Mutating a minibinder against a Chlamydiia PTS system IIA protein

The target was a PTS system IIA protein from Chlamydiia, possibly a single domain of it: MKMPLSHYMDPRLVVFLNADSRDETLQRLVHVIYQADKLKNEELFYKAIIEREKIVSTGIGMGAAIPHAKLPSYDQFFIAVGILQKPVEWNALDGAPVRLIFMIGGPDDKQTEYLQLLSNLTHAIKDEERRKNFSL

The starting binder was: SDDDYNLNGKYEFDEEEAIKFIFSTFKKIDDFDFEKYGGSLEEIKEPFFEFAKDYIRSQVPENEENKDLIKFVIAVFRIFITILFKQLNQ

Predicted structure:
């Protein structure tokens, strides 16, 4: 039923990084993913990541960011964990620099499957509350 | 705020060992039984973090040599879990 996290993880995708900017951090992490054979086109994925970042910063606070992009021609998710050796400015929601990056890629219909697995419990809780107020 | 959260701390550890630890901990948290908890997100978050923390502390001796590694990996997972539950609460 549930997909284990290890299905989307690879030890080559947990790395320490040294970079001076957000865009350099993203480029280096994308390169790591490419070198692990998770990408068909490194430059295309990097561009997608940067374009998504421009819409809404993925720096969600507490020193972390979750850059992500759809890859319609791909059939598997991956999650990469980047750990910056010193924090980098990311225009995060709380104004703090980022040290911890969770980069997610894969098909657009399954892009956040790990997070959706964990959210299934949350959804069931919210449905119980809404069920009392919901006229069906 | 939690006592174990501090990415800005000065830590001395072997990075390859930290990578192994982080990866193995991500695999281990798949074993956490979310369906056992029927309460609010806040009621689930702390048992989930404690599950990860207990695993991390069980994998190496808690001594002067390993204390920085243990603290750092715990901090990584505190942040991951906090962010995950913040996203789910949105």
């Amino acid at each position: 039923m549930k997909m284990p996290l290890s299905h989307y993880m690879d030890p080559r995708l947990v790395v320490f990084l040294n970079a001076d900017s957000r865009d350099e951090t993203l480029q280096r992490l994308v390169h790591v993913i490419y070198q692990a054979d998770k990408l068909k086109n490194e430059e295309l994925f990097y561009k997608a990541i940067i374009e998504r970042e421009k819409i809404v910063s993925t720096g969600i606070g507490m020193g972390a960011a979750i850059p992500h992009a759809k890859l319609p021609s791909y059939d598997q998710f991956f999650i990469a964990v980047g750990i910056l050796q010193k924090p980098v400015e990311w225009n995060a929601l709380d104004g703090a620099p980022v040290r911890l990056i969770f980069m997610i890629g894969g098909p657009d219909d399954k892009q956040t499957e790990y997070l959706q697995l964990l959210s299934n419990l949350t959804h069931a809780i919210k449905d119980e509350e809404r069920r009392k107020n919901f006229s069906l | 705020s939690d006592d174990d959260y501090n990415l800005n701390g000065k830590y001395e550890f072997d990075e390859e060992e930290a990578i192994k630890f982080i990866f193995s901990t991500f695999k281990k948290i798949d074993d956490f039984d979310f369906e056992k908890y029927g309460g609010s997100l806040e009621e689930i978050k702390e048992p989930f973090f404690e599950f990860a923390k207990d695993y991390i502390r069980s994998q190496v001796p808690e001594n002067e040599e390993n204390k920085d590694l243990i603290k750092f990996v715990i901090a990584v997972f505190r942040i991951f879990i906090t962010i995950l539950f913040k996203q789910l609460n949105q």

All structures and effects on binding described here were inferred by computation, not observed in experiments.

The first candidate carried F21→L, and its predicted binding was much stronger than that of the starting binder. Position 21 lay in the binder's first helix, where neither phenylalanine nor leucine made steady contact with the target. The contacts therefore did not explain the gain, although the smaller side chain may have fitted better within the binder's own fold. This candidate became the incumbent, the design on which further mutations were made and against which they were judged.

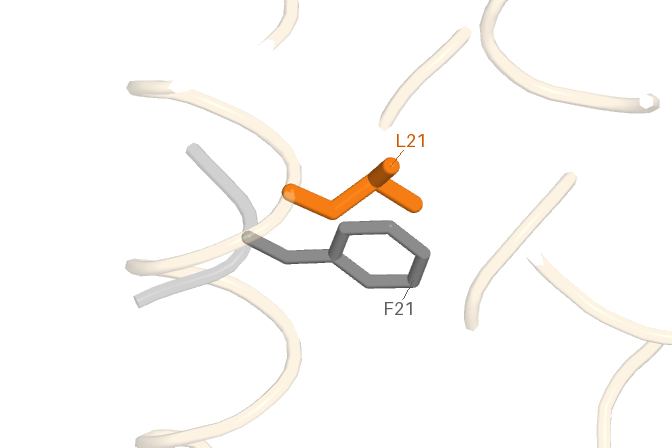
F21→L is shown with the old side chain in gray and the new in orange, with no target residue (blue in other close-ups) near enough to draw. In every panel, a dashed line is a polar contact in that particular model; a bond that most other predictions lack is treated as absent in the text.

The next candidate combined I19→A + T82→D + Q87→L, and the predicted effect was positive. In the third helix, Q87 had rested against target F134, whereas leucine met target I66 and L118, plausibly a better match for a nonpolar side chain. D82 kept threonine's contact with target M62. In the first helix, the shorter A19 lost target F16 but retained V14, which binder F23 now also reached. No mutation could be credited alone, and all three passed into the new incumbent.

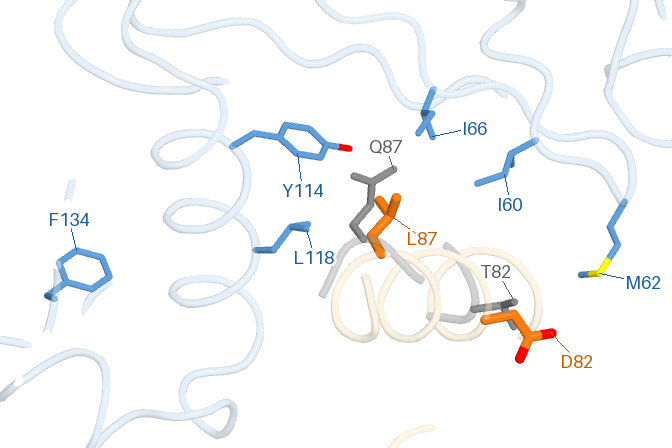
Q87→L and T82→D appear with target I60, M62, I66, Y114, L118 and F134.

N6→D, in the binder's opening loop, was predicted to be neutral. Neither residue engaged the target steadily, so the added charge presumably had little to attract or repel. Binder F72 lost a contact with target R99 at no evident cost, and the incumbent stayed.

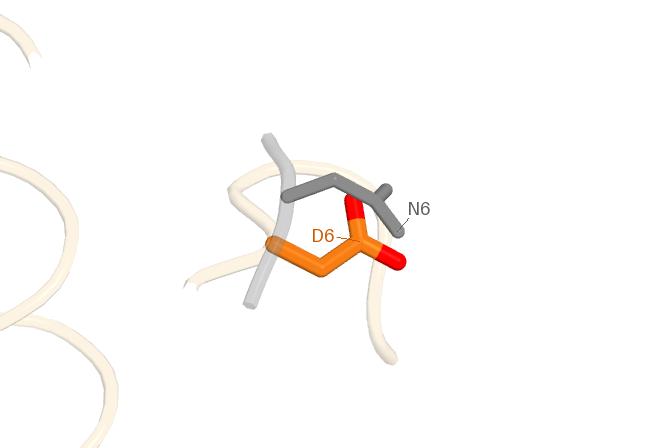
N6→D is shown with no target residue close enough to draw.

E15→F, in the first helix, was predicted to be highly damaging. The glutamate had lain against target F16 and Q85 and formed a hydrogen bond with Q85. Phenylalanine kept both neighbors but could not make that bond. Losing a polar partner, or placing a bulky ring at a partly polar site, may have outweighed any benefit of pairing aromatic side chains. The mutation was discarded.

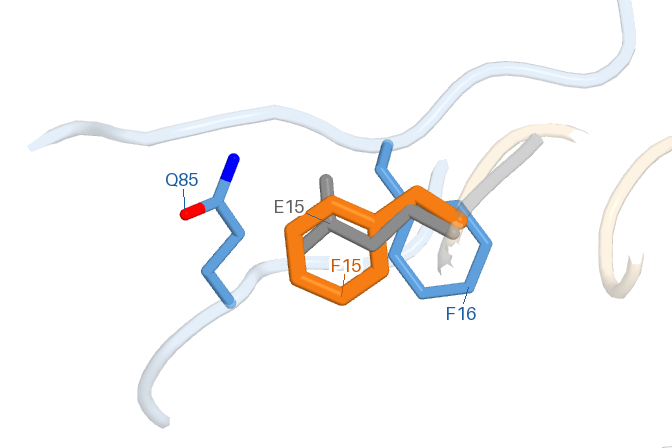
E15→F is drawn beside target F16 and Q85.

With E15→G + I22→Y + F23→H, all in the first helix, predicted binding was much weaker. In the incumbent, E15 had met target F16 and Q85, I22 had touched target V14, and F23 had spanned target M9, D10, P11 and V14. The candidate could not be placed reliably on the target, so its new contacts were unknown. Glycine may have loosened the helix, and the more polar rings may have suited the largely nonpolar surface poorly. None of the mutations was kept.

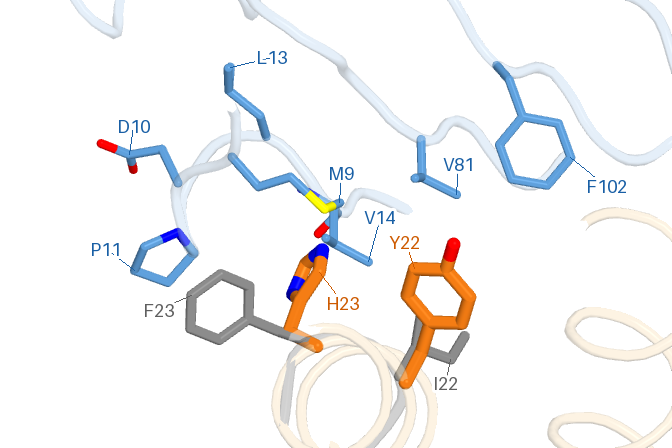
F23→H and I22→Y are laid onto the earlier design's pose, among target residues including M9, D10, P11 and V14.

For K27→R + D30→S + L84→N, the predicted effect was strongly negative. In the first helix, D30 had formed hydrogen bonds with the backbone of target L5 and S6 and with the S6 side chain. Serine merely grazed this segment, and R27 largely gave up lysine's contact with target S6. In the third helix, N84 kept target L121 but exchanged L118 for T122, putting an amide on a mostly hydrophobic surface. Either the lost bonds or this mismatch could have been costly. New contacts by binder F34, F80 and F85 did not compensate, and the incumbent stood.

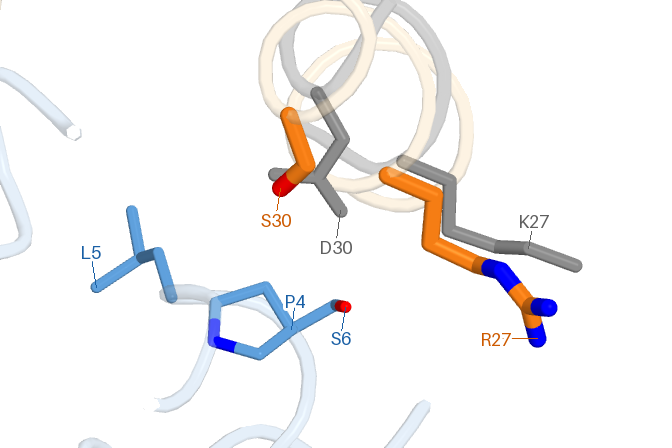
D30→S and K27→R are shown with target P4, L5 and S6.

The combination L7→I + S24→A + I29→L was predicted to be advantageous. In the opening loop, I7 preserved leucine's contact with target L100 and its backbone hydrogen bond to target R99, and also reached target G63. Nearby, binder N8 gained a hydrogen bond to the backbone of target P97, and the backbone of binder G9 gained one to target R99. In the first helix, position 24 still had no steady partner and position 29 still met target L5. The β-branched isoleucine may have settled the loop into a shape suited to hydrogen bonding, but its effect was not isolated. This candidate became the incumbent.

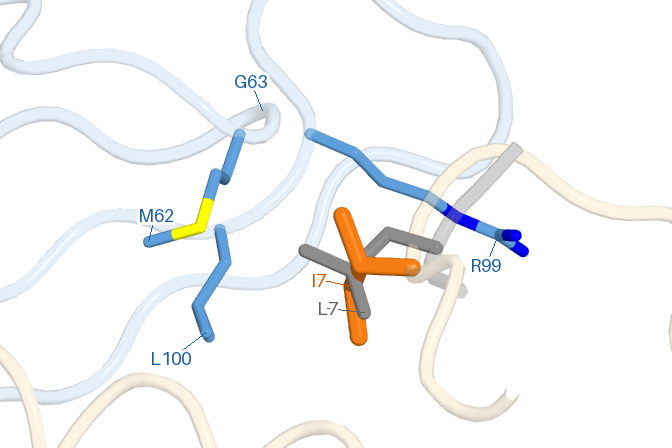
L7→I appears with target M62, G63, R99 and L100.

I79→T, in the third helix, was predicted to be tolerated. Threonine, β-branched like isoleucine, maintained the contact with target L100, perhaps because its methyl group supplied enough nonpolar surface. Binder D82 picked up target M62 while binder I83 lost target I66. With no clear gain, the mutation was not adopted.

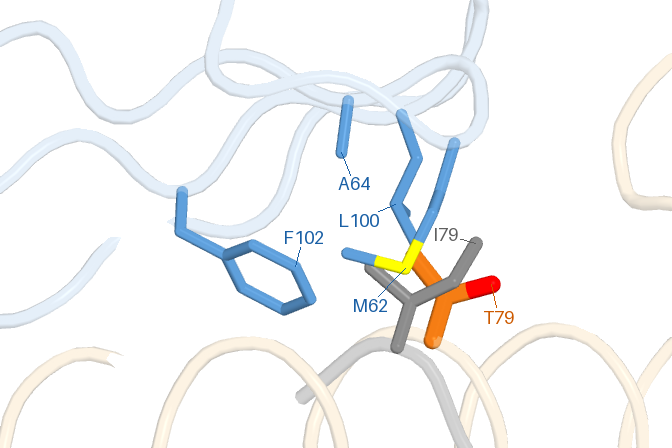
I79→T is drawn among target M62, A64, L100 and F102.

Another candidate carried G9→P + A18→R + L41→K and had far weaker predicted binding. Previously, the backbone of loop residue G9 had bonded to target R99, A18 in the first helix had sat against target F16, and L41 in the second helix had touched target I125. No dependable arrangement of the new complex emerged. Proline restricts the backbone and lacks an amide hydrogen, while arginine and lysine brought long, charged chains to nonpolar contacts, so any of the three could have been responsible. All were dropped.

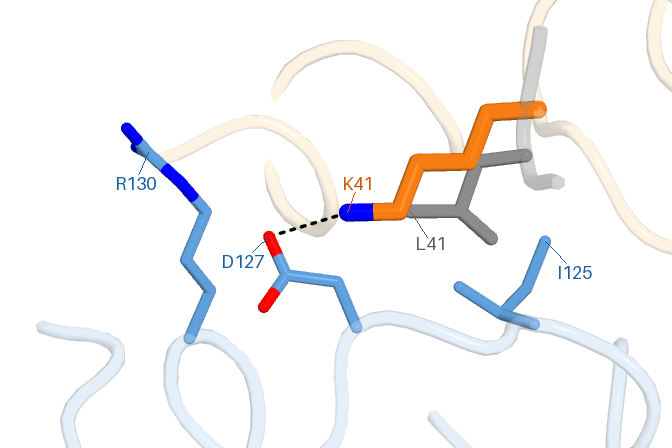
L41→K is shown with target I125, D127 and R130.

F72→Y, in the third helix, was predicted to be severely deleterious. Phenylalanine had bridged target F16 and I83, whereas tyrosine kept I83 but left F16 for target R99. Farther away, binder L41 lost target I125 and binder L88 lost target L118. Since the only addition was a hydroxyl group, this hydrophobic site probably accommodated it poorly, shifting the binder's seating. The incumbent kept its phenylalanine.

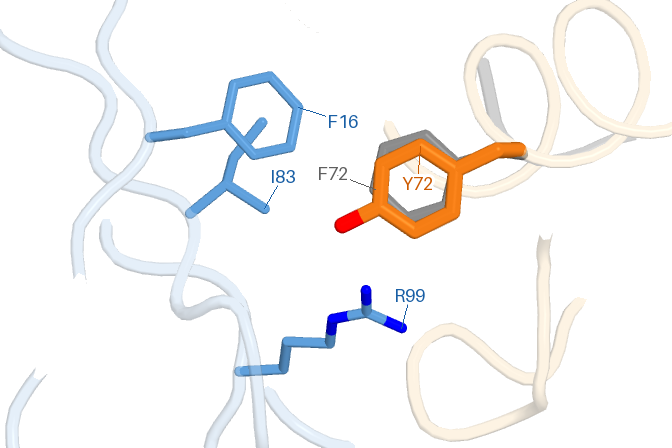
F72→Y appears beside target F16, I83 and R99.

The predicted effect of L29→K + D30→E + G38→A was large and negative. In the first helix, K29 still met target L5, and it added target L121 and a hydrogen bond to the backbone of target N120. The longer E30 kept its bonds to target S6 but lost both its contact and its backbone bond with target L5. In the following loop, G38 had brushed target E128, and alanine had no steady partner. A charge among leucines, an overlong acid or a stiffer loop might each have outweighed the added contacts. The candidate was set aside.

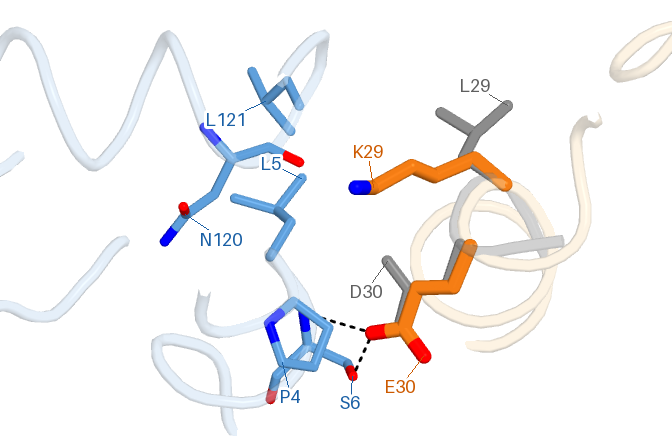
D30→E and L29→K are drawn with target P4, L5, S6, N120 and L121.

F23→L + F26→Q + E35→G was predicted to be very harmful. In the first helix, L23 retained target P11 and V14 but no longer reached M9 or D10. F26 had covered target L5, M9 and V81, of which glutamine kept only M9. Loop position 35 had no steady partner before or after, while binder I7, I22 and D30 each lost an interaction. Removal of the broad aromatic surfaces was the likeliest cause, though the mutations were not separated. The incumbent was unchanged.

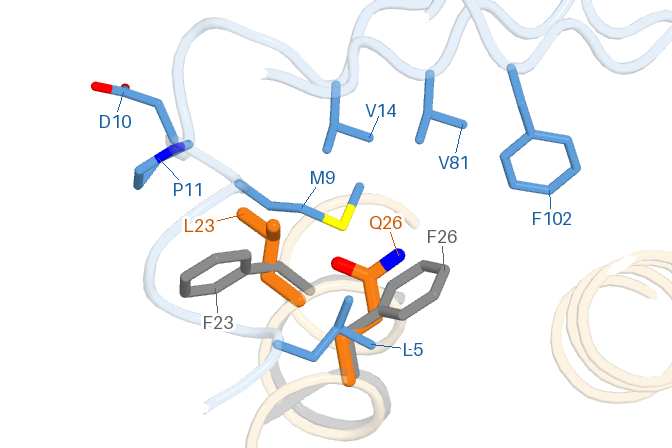
F23→L and F26→Q appear among target residues including L5, M9, P11, V14 and V81.

Under N8→D + F13→I + I79→N, predicted binding became much weaker. In the opening loop, N8 had touched target P87 and bonded to the backbone of target P97. Aspartate instead formed a salt bridge with target R99, and binder I7 lost target G63 and L100. I13, also in the loop, still met target F16, and N79 in the third helix still met target L100, but both offered less nonpolar surface. The salt bridge may have drawn the loop out of place, and in any case did not rescue the candidate, which was rejected.

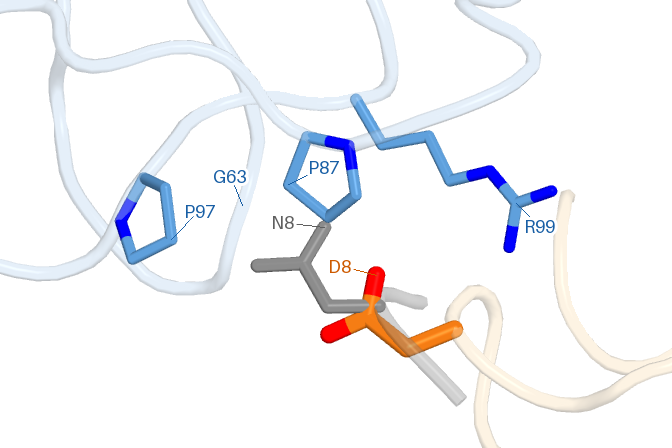
N8→D is shown with target G63, P87, P97 and R99.

The set Y11→F + D30→S + L84→F was predicted to be strongly deleterious. Loop position 11 only skimmed target R99 with either ring. This time S30 held the hydrogen bonds to the backbone of target L5 and S6, but lost aspartate's bond to the S6 side chain and its close fit against L5. F84 met target L121 in place of L118, and binder I7 lost target L100. Both candidates containing S30 had also altered L84, so the blame could not be divided between those sites. Nothing was carried forward.

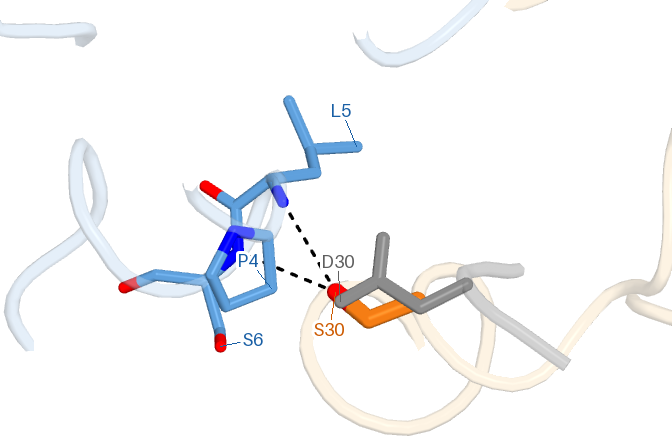
D30→S is drawn next to target P4, L5 and S6.

E35→S, in the loop after the first helix, was predicted to be harmless. Neither side chain had a lasting contact with the target, which probably explained the indifference. Binder L84 gained target L121, binder F34 lost target T122, and the incumbent remained.

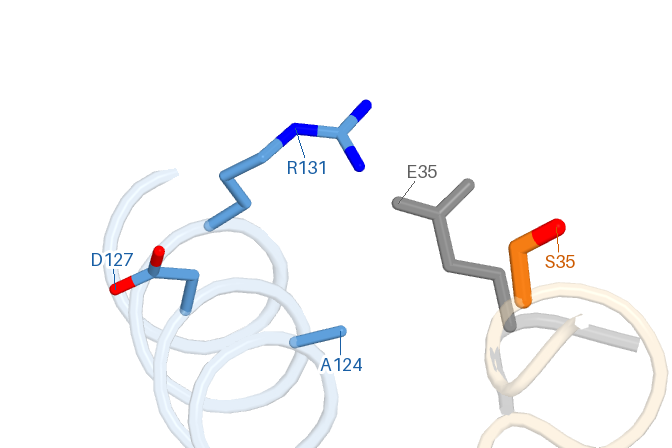
E35→S appears with target A124, D127 and R131.

L88→M, in the third helix, left predicted binding about the same. Leucine had touched target L118 and T122, whereas methionine touched T122 and I125. Binder L84 and F85 also gained contacts with target T122 and I125, respectively. The flexible side chain seemed to trade one hydrophobic contact for a comparable one, and it was not retained.

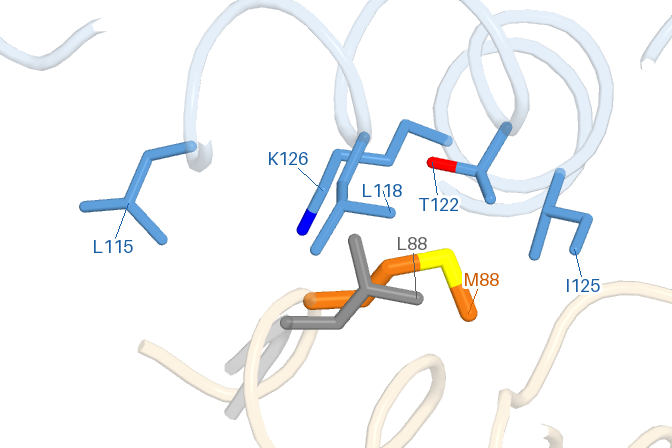
L88→M is shown with target L115, L118, T122, I125 and K126.

The best design overall thus carried L7→I + I19→A + F21→L + S24→A + I29→L + T82→D + Q87→L. Its predicted binding was much stronger than that of the starting binder, and its interface was modelled with confidence.

Its sequence was: SDDDYNINGKYEFDEEEAAKLIFATFKKLDDFDFEKYGGSLEEIKEPFFEFAKDYIRSQVPENEENKDLIKFVIAVFRIFIDILFKLLNQ

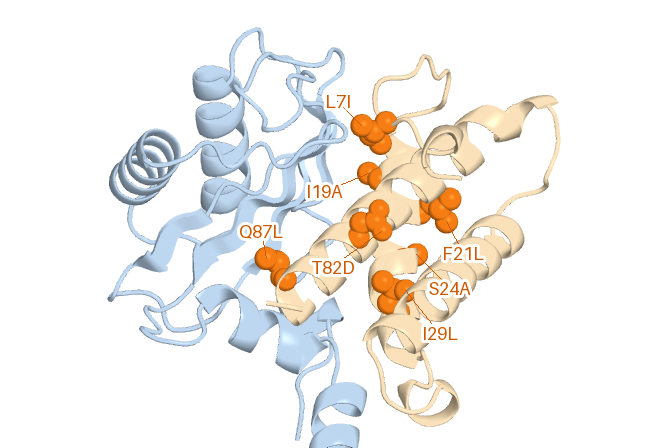
The whole final complex is shown with the target in pale blue, the binder in pale orange and the side chains that differ from the start as orange spheres.

Against this target, the predictions favored a broad hydrophobic face built from the binder's first and third helices. They favored aromatic rings at binder positions 23 and 26 over target M9, V14 and V81, and phenylalanine rather than tyrosine at 72 against target F16 and I83. Aliphatic residues at binder positions 83, 84, 87 and 88 suited the surface around target I66 and L118. The preferred polar features were glutamate at 15, aspartate at 30 bonding to target L5 and S6, and a binder loop of I7, N8 and G9 bonding to target P97 and R99. Leucine was favored at binder position 21 despite having no steady target contact, while positions 6, 35, 79 and 88 accepted the single mutations tried.

The clearest things to avoid were phenylalanine at binder position 15 and a ring hydroxyl at 72. With less certainty, because the mutations came in groups, the predictions also disfavored smaller or more polar residues at 23 and 26, a change of length at 30, replacement of N8, G9 or L84, and positive charges at the nonpolar contacts made by binder positions 18, 29 and 41.